# Designing a Minibinder Against a Sulfur Carrier Protein

The target is the molybdopterin synthase sulfur carrier subunit from Alphaproteobacteria, a small protein that carries sulfur for building the molybdenum cofactor. The sequence used here may be one domain of it.

Target sequence: MKILYFSWLKEKVGKSLEEIEKPNEVHSIKDLIEFLENSSANHQNAFKHLKSIKVAVNKEFADFETLINEKDEIAFFPPVTGG

The site combines a strand surface with the loops around it. The strands offer two aromatics, F6 and F77, two small alanines, A56 and A75, and two charged residues, K54 and E73. The loops add F61, K59, E60, V80 and the glycine-rich tail ending at G83. It is a greasy patch with charges at its edges.

The binder is a 94-residue helical minibinder. Its starting version has no confident predicted pose on the target.

Starting binder: MSERRRLKRLVRNLSFLLDMLKEADDEARDEALRSLYNAFSEASRIYKNKNATDEEMKEVLKKVKEDLKKLAKYVAEKGMVDFAPLLEWIIDNQ

Co-folded model of the target and the binder:
């Protein structure tokens, strides 16, 4: 799966794009965030304030309960106000 | 994917962008909101018209995408650095 980071999320994670193999235990965006938070200190810091983070799946705006698949493209981005 | 389903997706994405942009605190926000509302209204009007032809839906999809490209350039030039790349990413729908 492809994961894109926009704005200050890109800076905190240290990359604009990463590709991962979806873990079998990851089913939703919420599960993916927990997995990413546990993968590095940069990811943990980037996802520290979830209220300031929006998500899109395959170029369609989504929520954290949205189910995801191995070949999905996930984008994380802040609110327009610079959250 | 049918033209009607593409237009439905565009209308939903425009609605979401409107909600996000309303929360922005930027001088360029009001002009950007105006442009988004116009695009949303035009797309919604054609989508709600059950008699709209595939040609009419194609035409409004093309026009709205062109208008959104202009908006992306405008908001980037005004320093809305968080919104402009996201808008470009949504517009580049394959």
């Amino acid at each position: 799966m492809k994961i894109l980071y926009f704005s200050w999320l890109k800076e905190k994670v240290g990359k604009s794009l990463e590709e991962i193999e979806k873990p079998n235990e990851v089913h939703s965006i919420k599960d993916l965030i927990e997995f990413l938070e546990n993968s590095s200190a940069n990811h943990q810091n980037a996802f520290k304030h979830l209220k300031s983070i929006k998500v899109a799946v395959n170029k369609e705006f989504a929520d954290f309960e949205t189910l995801i698949n191995e070949k999905d493209e996930i984008a994380f981005f802040p609110p327009v106000t610079g959250g | 994917m049918s033209e009607r389903r593409r237009l439905k997706r565009l209308v939903r994405n425009l609605s979401f962008l409107l909600d996000m942009l309303k929360e922005a605190d930027d001088e360029a926000r009001d002009e950007a909101l105006r442009s988004l509302y116009n695009a949303f209204s035009e797309a919604s009007r054609i989508y709600k018209n059950k008699n709209a032809t595939d040609e009419e839906m194609k035409e409004v999809l093309k026009k709205v995408k062109e208008d959104l490209k202009k908006l992306a350039k405008y908001v980037a030039e005004k320093g809305m650095v968080d919104f402009a790349p996201l808008l470009e990413w949504i517009i580049d729908n394959q």

Nothing here is measured in a lab: the structures are computed, and each effect is called from how a structure prediction model scores the interface. Each mutant is built on the best design so far.

## N13E+W89D

Problem: N13 is in helix 1 of the binder and W89 in helix 4. What happens when both become acidic?

Solution: This mutant is predicted to destabilize the complex, so both mutations are dropped. Neither position has a confident contact before or after, so the model gives no structural reason. One possibility is that D89 gives up a large aromatic surface that a greasy site could use, but the pair cannot say which mutation matters.

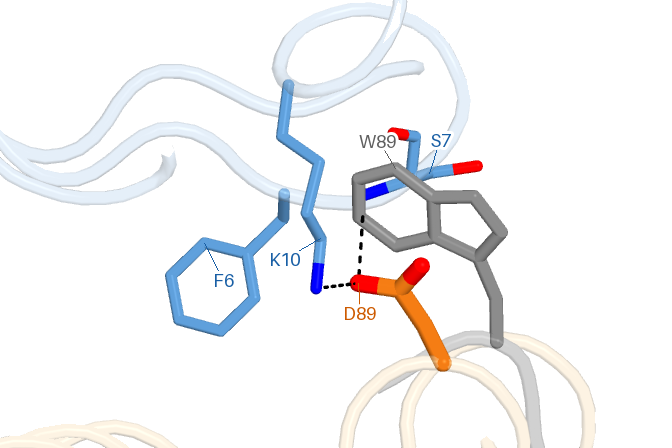
Close-up of W89D, with the old side chain gray, the new one orange and the target's F6, S7 and K10 blue; the old binder is laid onto the new pose. The close-ups each come from a single predicted structure, whose polar contacts are dashed; the text counts only contacts that most of the models share.

## N13V+W89R

Problem: The same two positions change again, N13 to a greasy valine and W89 to a positively charged arginine. Does this combination suit the target?

Solution: The model expects a less stable complex, and the best design so far keeps N13 and W89. Again there is no reliable pose on either side of the change, so the contacts explain nothing and the two effects cannot be separated.

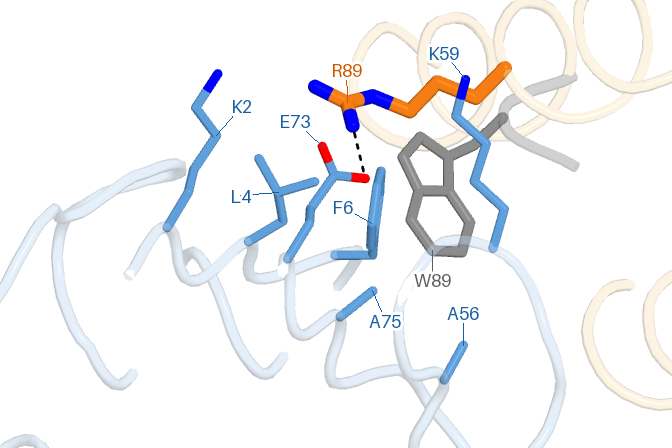
Close-up of W89R with the target's K2, L4, F6, A56, K59, E73 and A75.

## F16L

Problem: F16 sits in helix 1 of the binder. Can leucine, greasy but not aromatic, replace it?

Solution: F16L is predicted to destabilize the complex, and F16 stays. The placement is uncertain with either residue. Leucine's loss of the aromatic ring may count against it, though no confident contact confirms that.

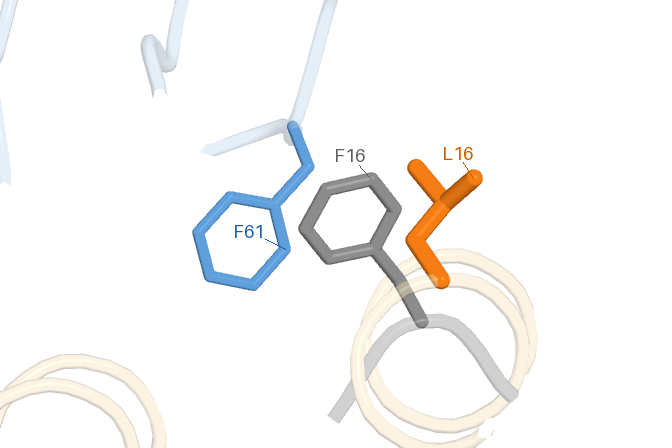
Close-up of F16L with the target's F61.

## W89K

Problem: Here W89 in helix 4 changes alone, to lysine. How does a flexible, positively charged chain do in its place?

Solution: Lysine is predicted to weaken the complex, so W89 remains. With no trustworthy pose for either version, the reason is only an inference: lysine swaps a broad aromatic surface for a charge, a poor trade if the position faces greasy residues.

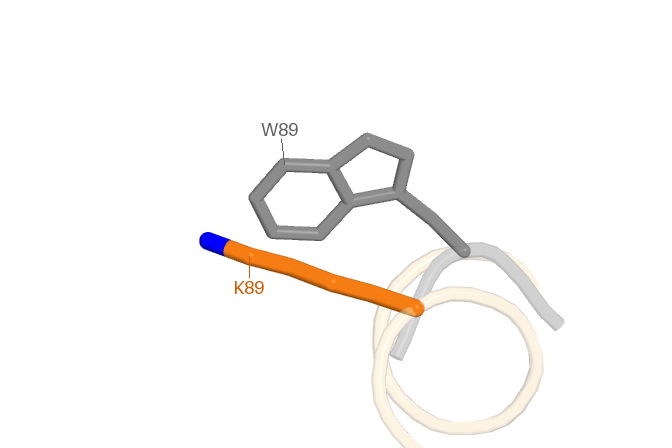
Close-up of W89K, with the old binder laid onto the new pose and no target residue near enough to be drawn.

## I90V

Problem: I90 is next to W89 in helix 4. Does trimming it to valine, a slightly smaller greasy residue, matter?

Solution: I90V is predicted to stabilize the complex by a large margin and becomes part of the best design so far. The binder now has a confident pose, in which V90 rests against the target's F61. A greasy side chain suits that neighbor, but isoleucine is greasy too, so the contact alone does not explain so large an effect.

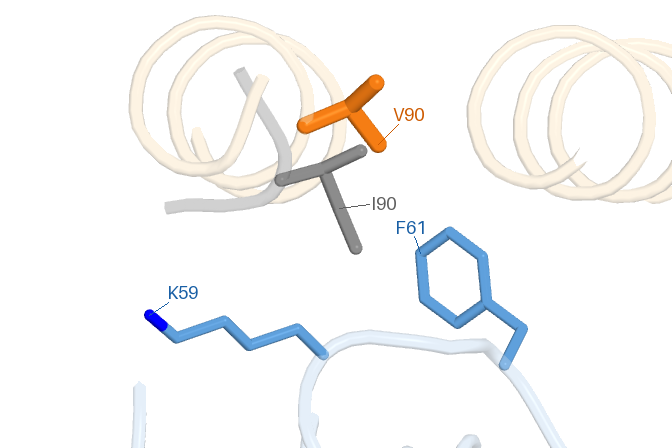
Close-up of I90V with the target's K59 and F61.

## D82S

Problem: D82 lies near the start of helix 4. Can a small, uncharged serine take over from the acid?

Solution: The complex is predicted to be strongly destabilized, and D82 is kept. Before the change, D82 lies against the target's V80 and hydrogen-bonds to T81; afterward the confident pose is gone. Serine is shorter and carries no charge, so it may not replace those contacts in this version of the binder.

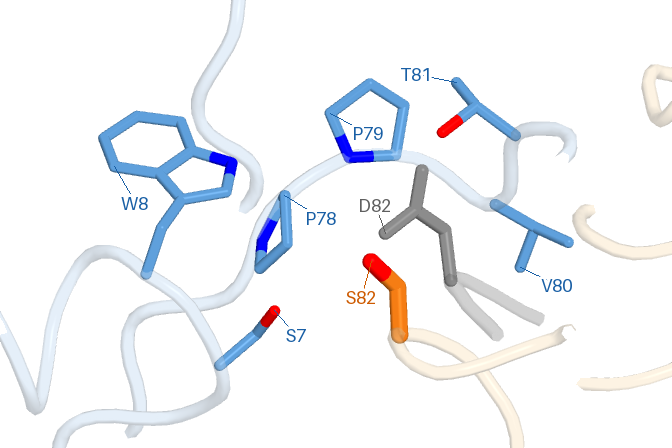
Close-up of D82S with the target's S7, W8, P78, P79, V80 and T81.

## K48R+P85V

Problem: K48 in helix 2 becomes arginine, keeping its positive charge, while P85 in helix 4 becomes valine. What does the pair do?

Solution: The double mutant is predicted to stabilize the complex, and both mutations are carried forward. Residue 48 has no steady target contact in either form. P85 has none either, but V85 lies against the target's F6, a sensible greasy pairing. Elsewhere, M20 gains contact with V80, and D82 trades its hydrogen bond to T81 for one to S7. The pair was not split, so the credit is shared.

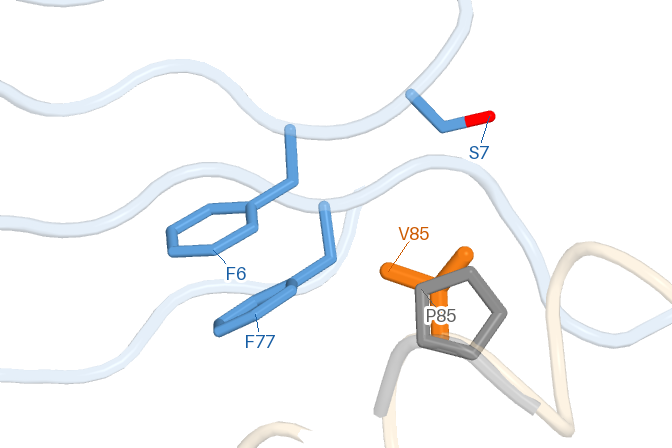
Close-up of P85V with the target's F6, S7 and F77.

## N13H+L17M+D82H

Problem: Two helix 1 residues and one in helix 4 change together: N13 to histidine, L17 to methionine and D82 to histidine. Can the interface absorb all three?

Solution: No; the model predicts strong destabilization, and none of the three is kept. N13 had hydrogen bonds to the backbone of the target's K59 and F61, and H13 keeps only the one to K59. L17 had leaned on F61, while M17 has no steady contact. H82 actually touches more residues than D82 did, so contact count is a poor guide here. Which mutation does the damage is unresolved.

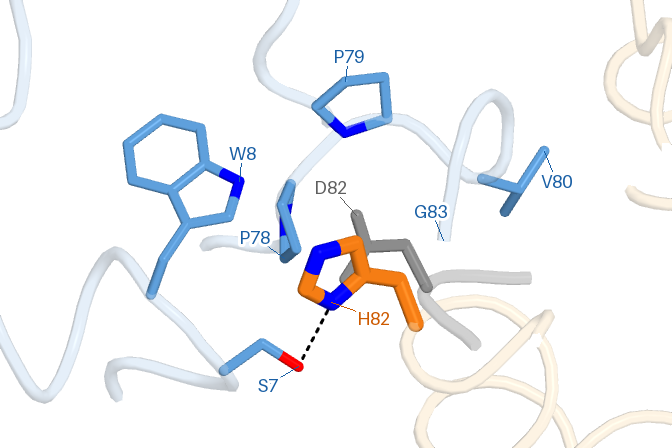
Close-up of D82H with the target's S7, W8, P78, P79, V80 and G83.

## N93E

Problem: N93 is close to the binder's C-terminal end, in helix 4. What does a negative charge do there?

Solution: N93E is predicted to destabilize the complex severely, so N93 stays. N93 packs against the target's K59, and the mutant has no confident pose. An acid near a lysine might have been expected to help, so the contacts leave this result unexplained.

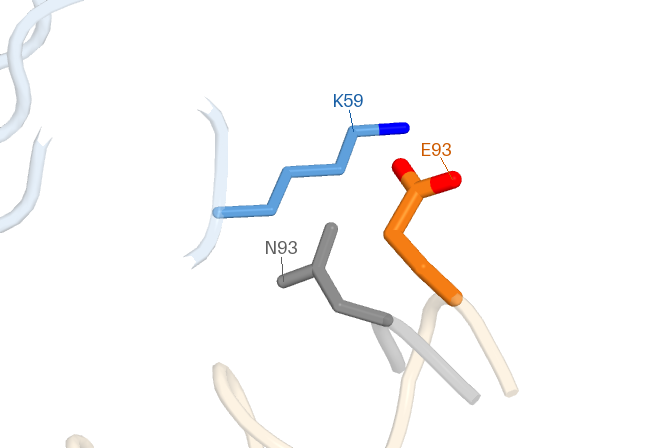
Close-up of N93E with the target's K59, the mutant laid onto the earlier design's pose.

## E23P

Problem: E23 is near the end of helix 1. Will the binder tolerate proline there?

Solution: The prediction is a strongly destabilized complex, and E23 is retained. E23 makes only slight contact with the target's T81, so lost contact is an unlikely cause. Proline fits poorly within most helices, and a disturbed helix 1 is the likelier explanation.

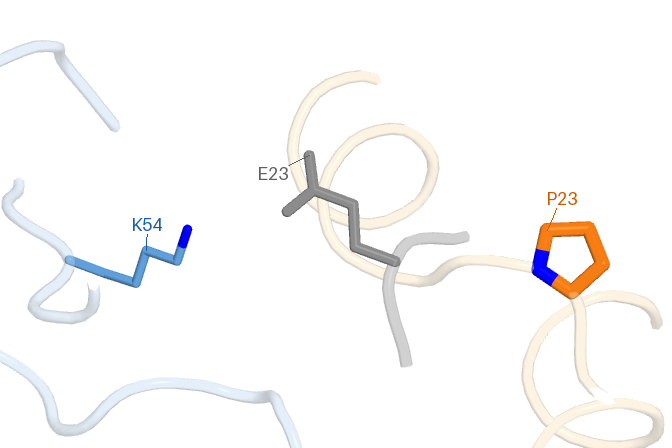
Close-up of E23P with the target's K54, the mutant laid onto the earlier design's pose.

## W89Y

Problem: W89 now has a confident place in the interface. Can tyrosine, a smaller aromatic with a polar hydroxyl, do its job?

Solution: W89Y is predicted to stabilize the complex and joins the best design so far. W89 packs against the target's F6, A56, K59, E60, F61 and F77. Y89 keeps all of these except E60 and adds A75. Keeping an aromatic ring with less bulk probably suits this patch, even though M20 loses its contact with V80 and D82 its hydrogen bond to S7.

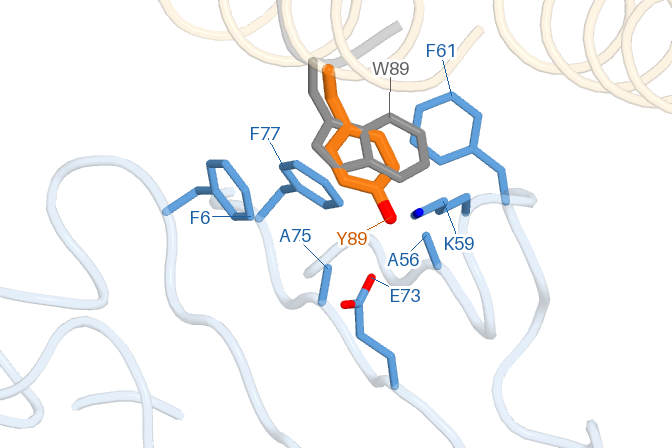
Close-up of W89Y with the target's F6, A56, K59, F61, E73, A75 and F77.

## V81E+D82S

Problem: D82S returns, this time beside V81E, its neighbor in helix 4. Does the new setting change anything?

Solution: Yes, this pair is predicted to stabilize the complex, and both mutations are kept. By now D82 only grazes the target, whereas S82 hydrogen-bonds to the backbone of P79. E81 has no steady target contact, and E23 gains a salt bridge with K54. Serine's polar group fits its new role, but the benefit belongs to the pair.

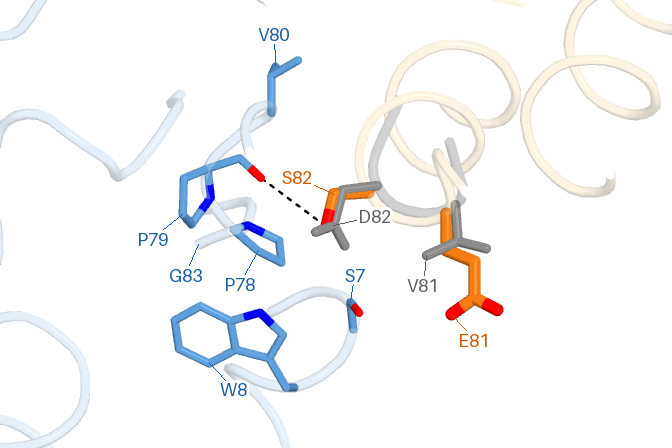
Close-up of V81E and D82S with the target's S7, W8, P78, P79, V80 and G83.

## R12K

Problem: R12 in helix 1 becomes lysine, a change that keeps the positive charge. Is the difference noticeable?

Solution: Hardly: R12K is predicted to leave the stability of the complex about the same, and the best design so far retains R12. R12 makes slight contact with the target's E60, while K12 forms a salt bridge with it. Either positive side chain suits an acidic neighbor, which may be why the swap is neutral.

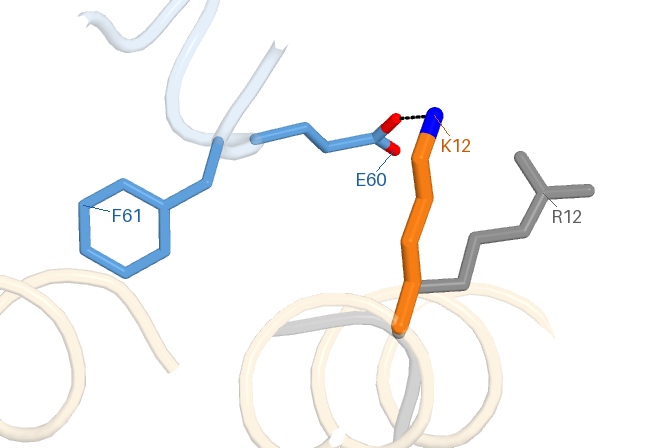
Close-up of R12K with the target's E60 and F61.

## N13D+F83G

Problem: N13 in helix 1 becomes aspartate, and F83 in helix 4 becomes glycine, which has no side chain. What do the two do together?

Solution: Together they are predicted to destabilize the complex strongly, and both are rejected. N13 loses its hydrogen bonds to the backbone of K59 and F61, with D13 only brushing F61. F83 had packed on the target's V80, and glycine has almost nothing to offer in its place. Both losses are plausible causes, and the mutant does not separate them.

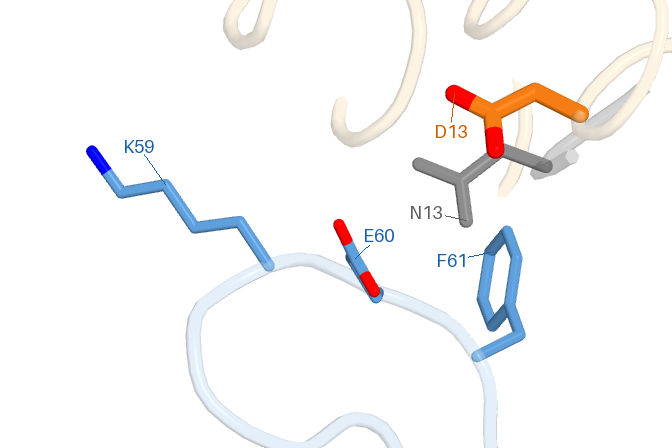
Close-up of N13D with the target's K59, E60 and F61.

## N13A+E23L+I91V

Problem: Helix 1 loses two polar side chains, with N13 becoming alanine and E23 leucine, while I91 in helix 4 becomes valine. Can the complex do without them?

Solution: This triple mutant is predicted to be far less stable, so all three mutations are discarded. Before it, N13 hydrogen-bonds to the backbone of K59 and F61, and E23 forms a salt bridge with K54. Alanine and leucine can make neither interaction through their side chains, and no confident pose remains. I91 had no steady target contact, but its share is not isolated.

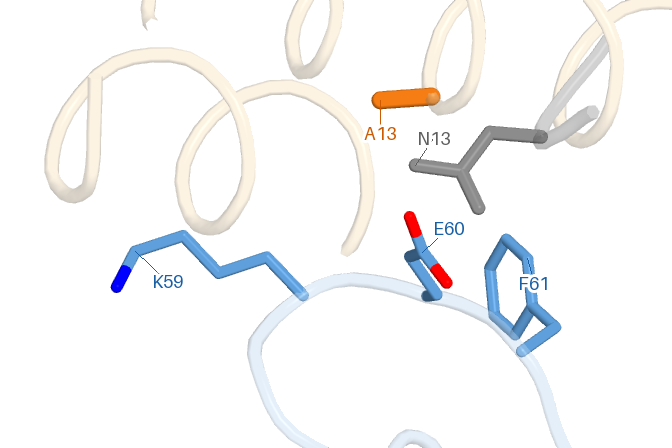
Close-up of N13A with the target's K59, E60 and F61.

## K8R+M20E+A24I

Problem: In helix 1, K8 becomes arginine and M20 glutamate; in the loop that follows, A24 becomes isoleucine. How does this mix of charge and grease do?

Solution: The triple mutant is predicted to stabilize the complex, and all three mutations are carried forward. M20 touched K54, F61 and V80; E20 concentrates on K54, adding a salt bridge as E23 loses its own. I24 packs on V80, which A24 only grazed. Opposite charges and a larger greasy contact are reasonable explanations, though R8 has no steady contact and the three were not tested apart.

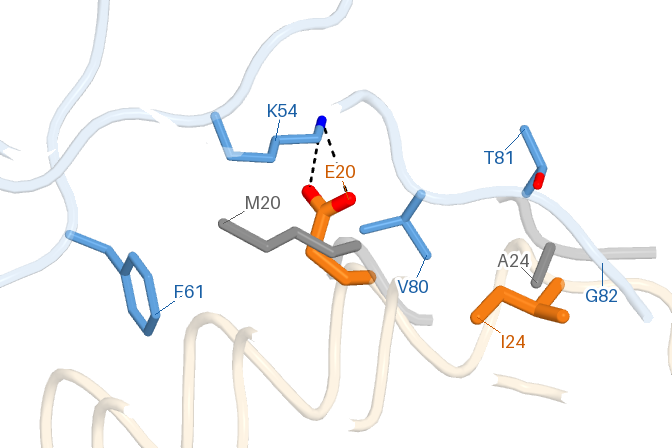
Close-up of M20E and A24I with the target's K54, F61, V80, T81 and G82.

## The final design

The overall best is this last mutant, predicted to form a far more stable complex than the starting binder, with a confident interface.

Final binder: MSERRRLRRLVRNLSFLLDELKEIDDEARDEALRSLYNAFSEASRIYRNKNATDEEMKEVLKKVKEDLKKLAKYVAEKGMESFAVLLEYVIDNQ

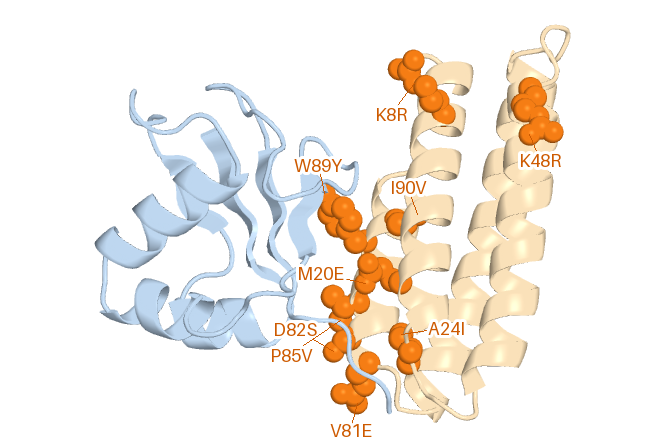
The whole final complex, with the target pale blue, the binder pale orange and the side chains that differ from the start shown as orange spheres.

## What this target wants from a binder

The predictions favor two helices sharing the work. Helix 4 covers the greasy strand patch: Y89 spans F6, A56, A75 and F77 as well as K59 and F61, while V85, L86 and V90 add smaller greasy contacts. An aromatic is the best-supported choice at 89. Lysine does worse there alone, as do aspartate and arginine in pairs, although those three were tried before the pose was confident.

Helix 1 handles the loops. N13 hydrogen-bonds to the backbone of K59 and F61, and every mutant that replaces it fares worse, though always alongside other mutations. F16 and L17 supply greasy contact to F61. At the charged edges, a positive residue at 12 suits E60, and an acid at 20 appears to suit K54. Near V80, the model places greasy residues at 24 and 83.

Position 82 depends on its setting: serine does badly alone in an early version but belongs to a favorable pair later. The clearest things to avoid are proline at 23 and glutamate at 93, each strongly unfavorable on its own. Whether the final design binds in reality remains unknown.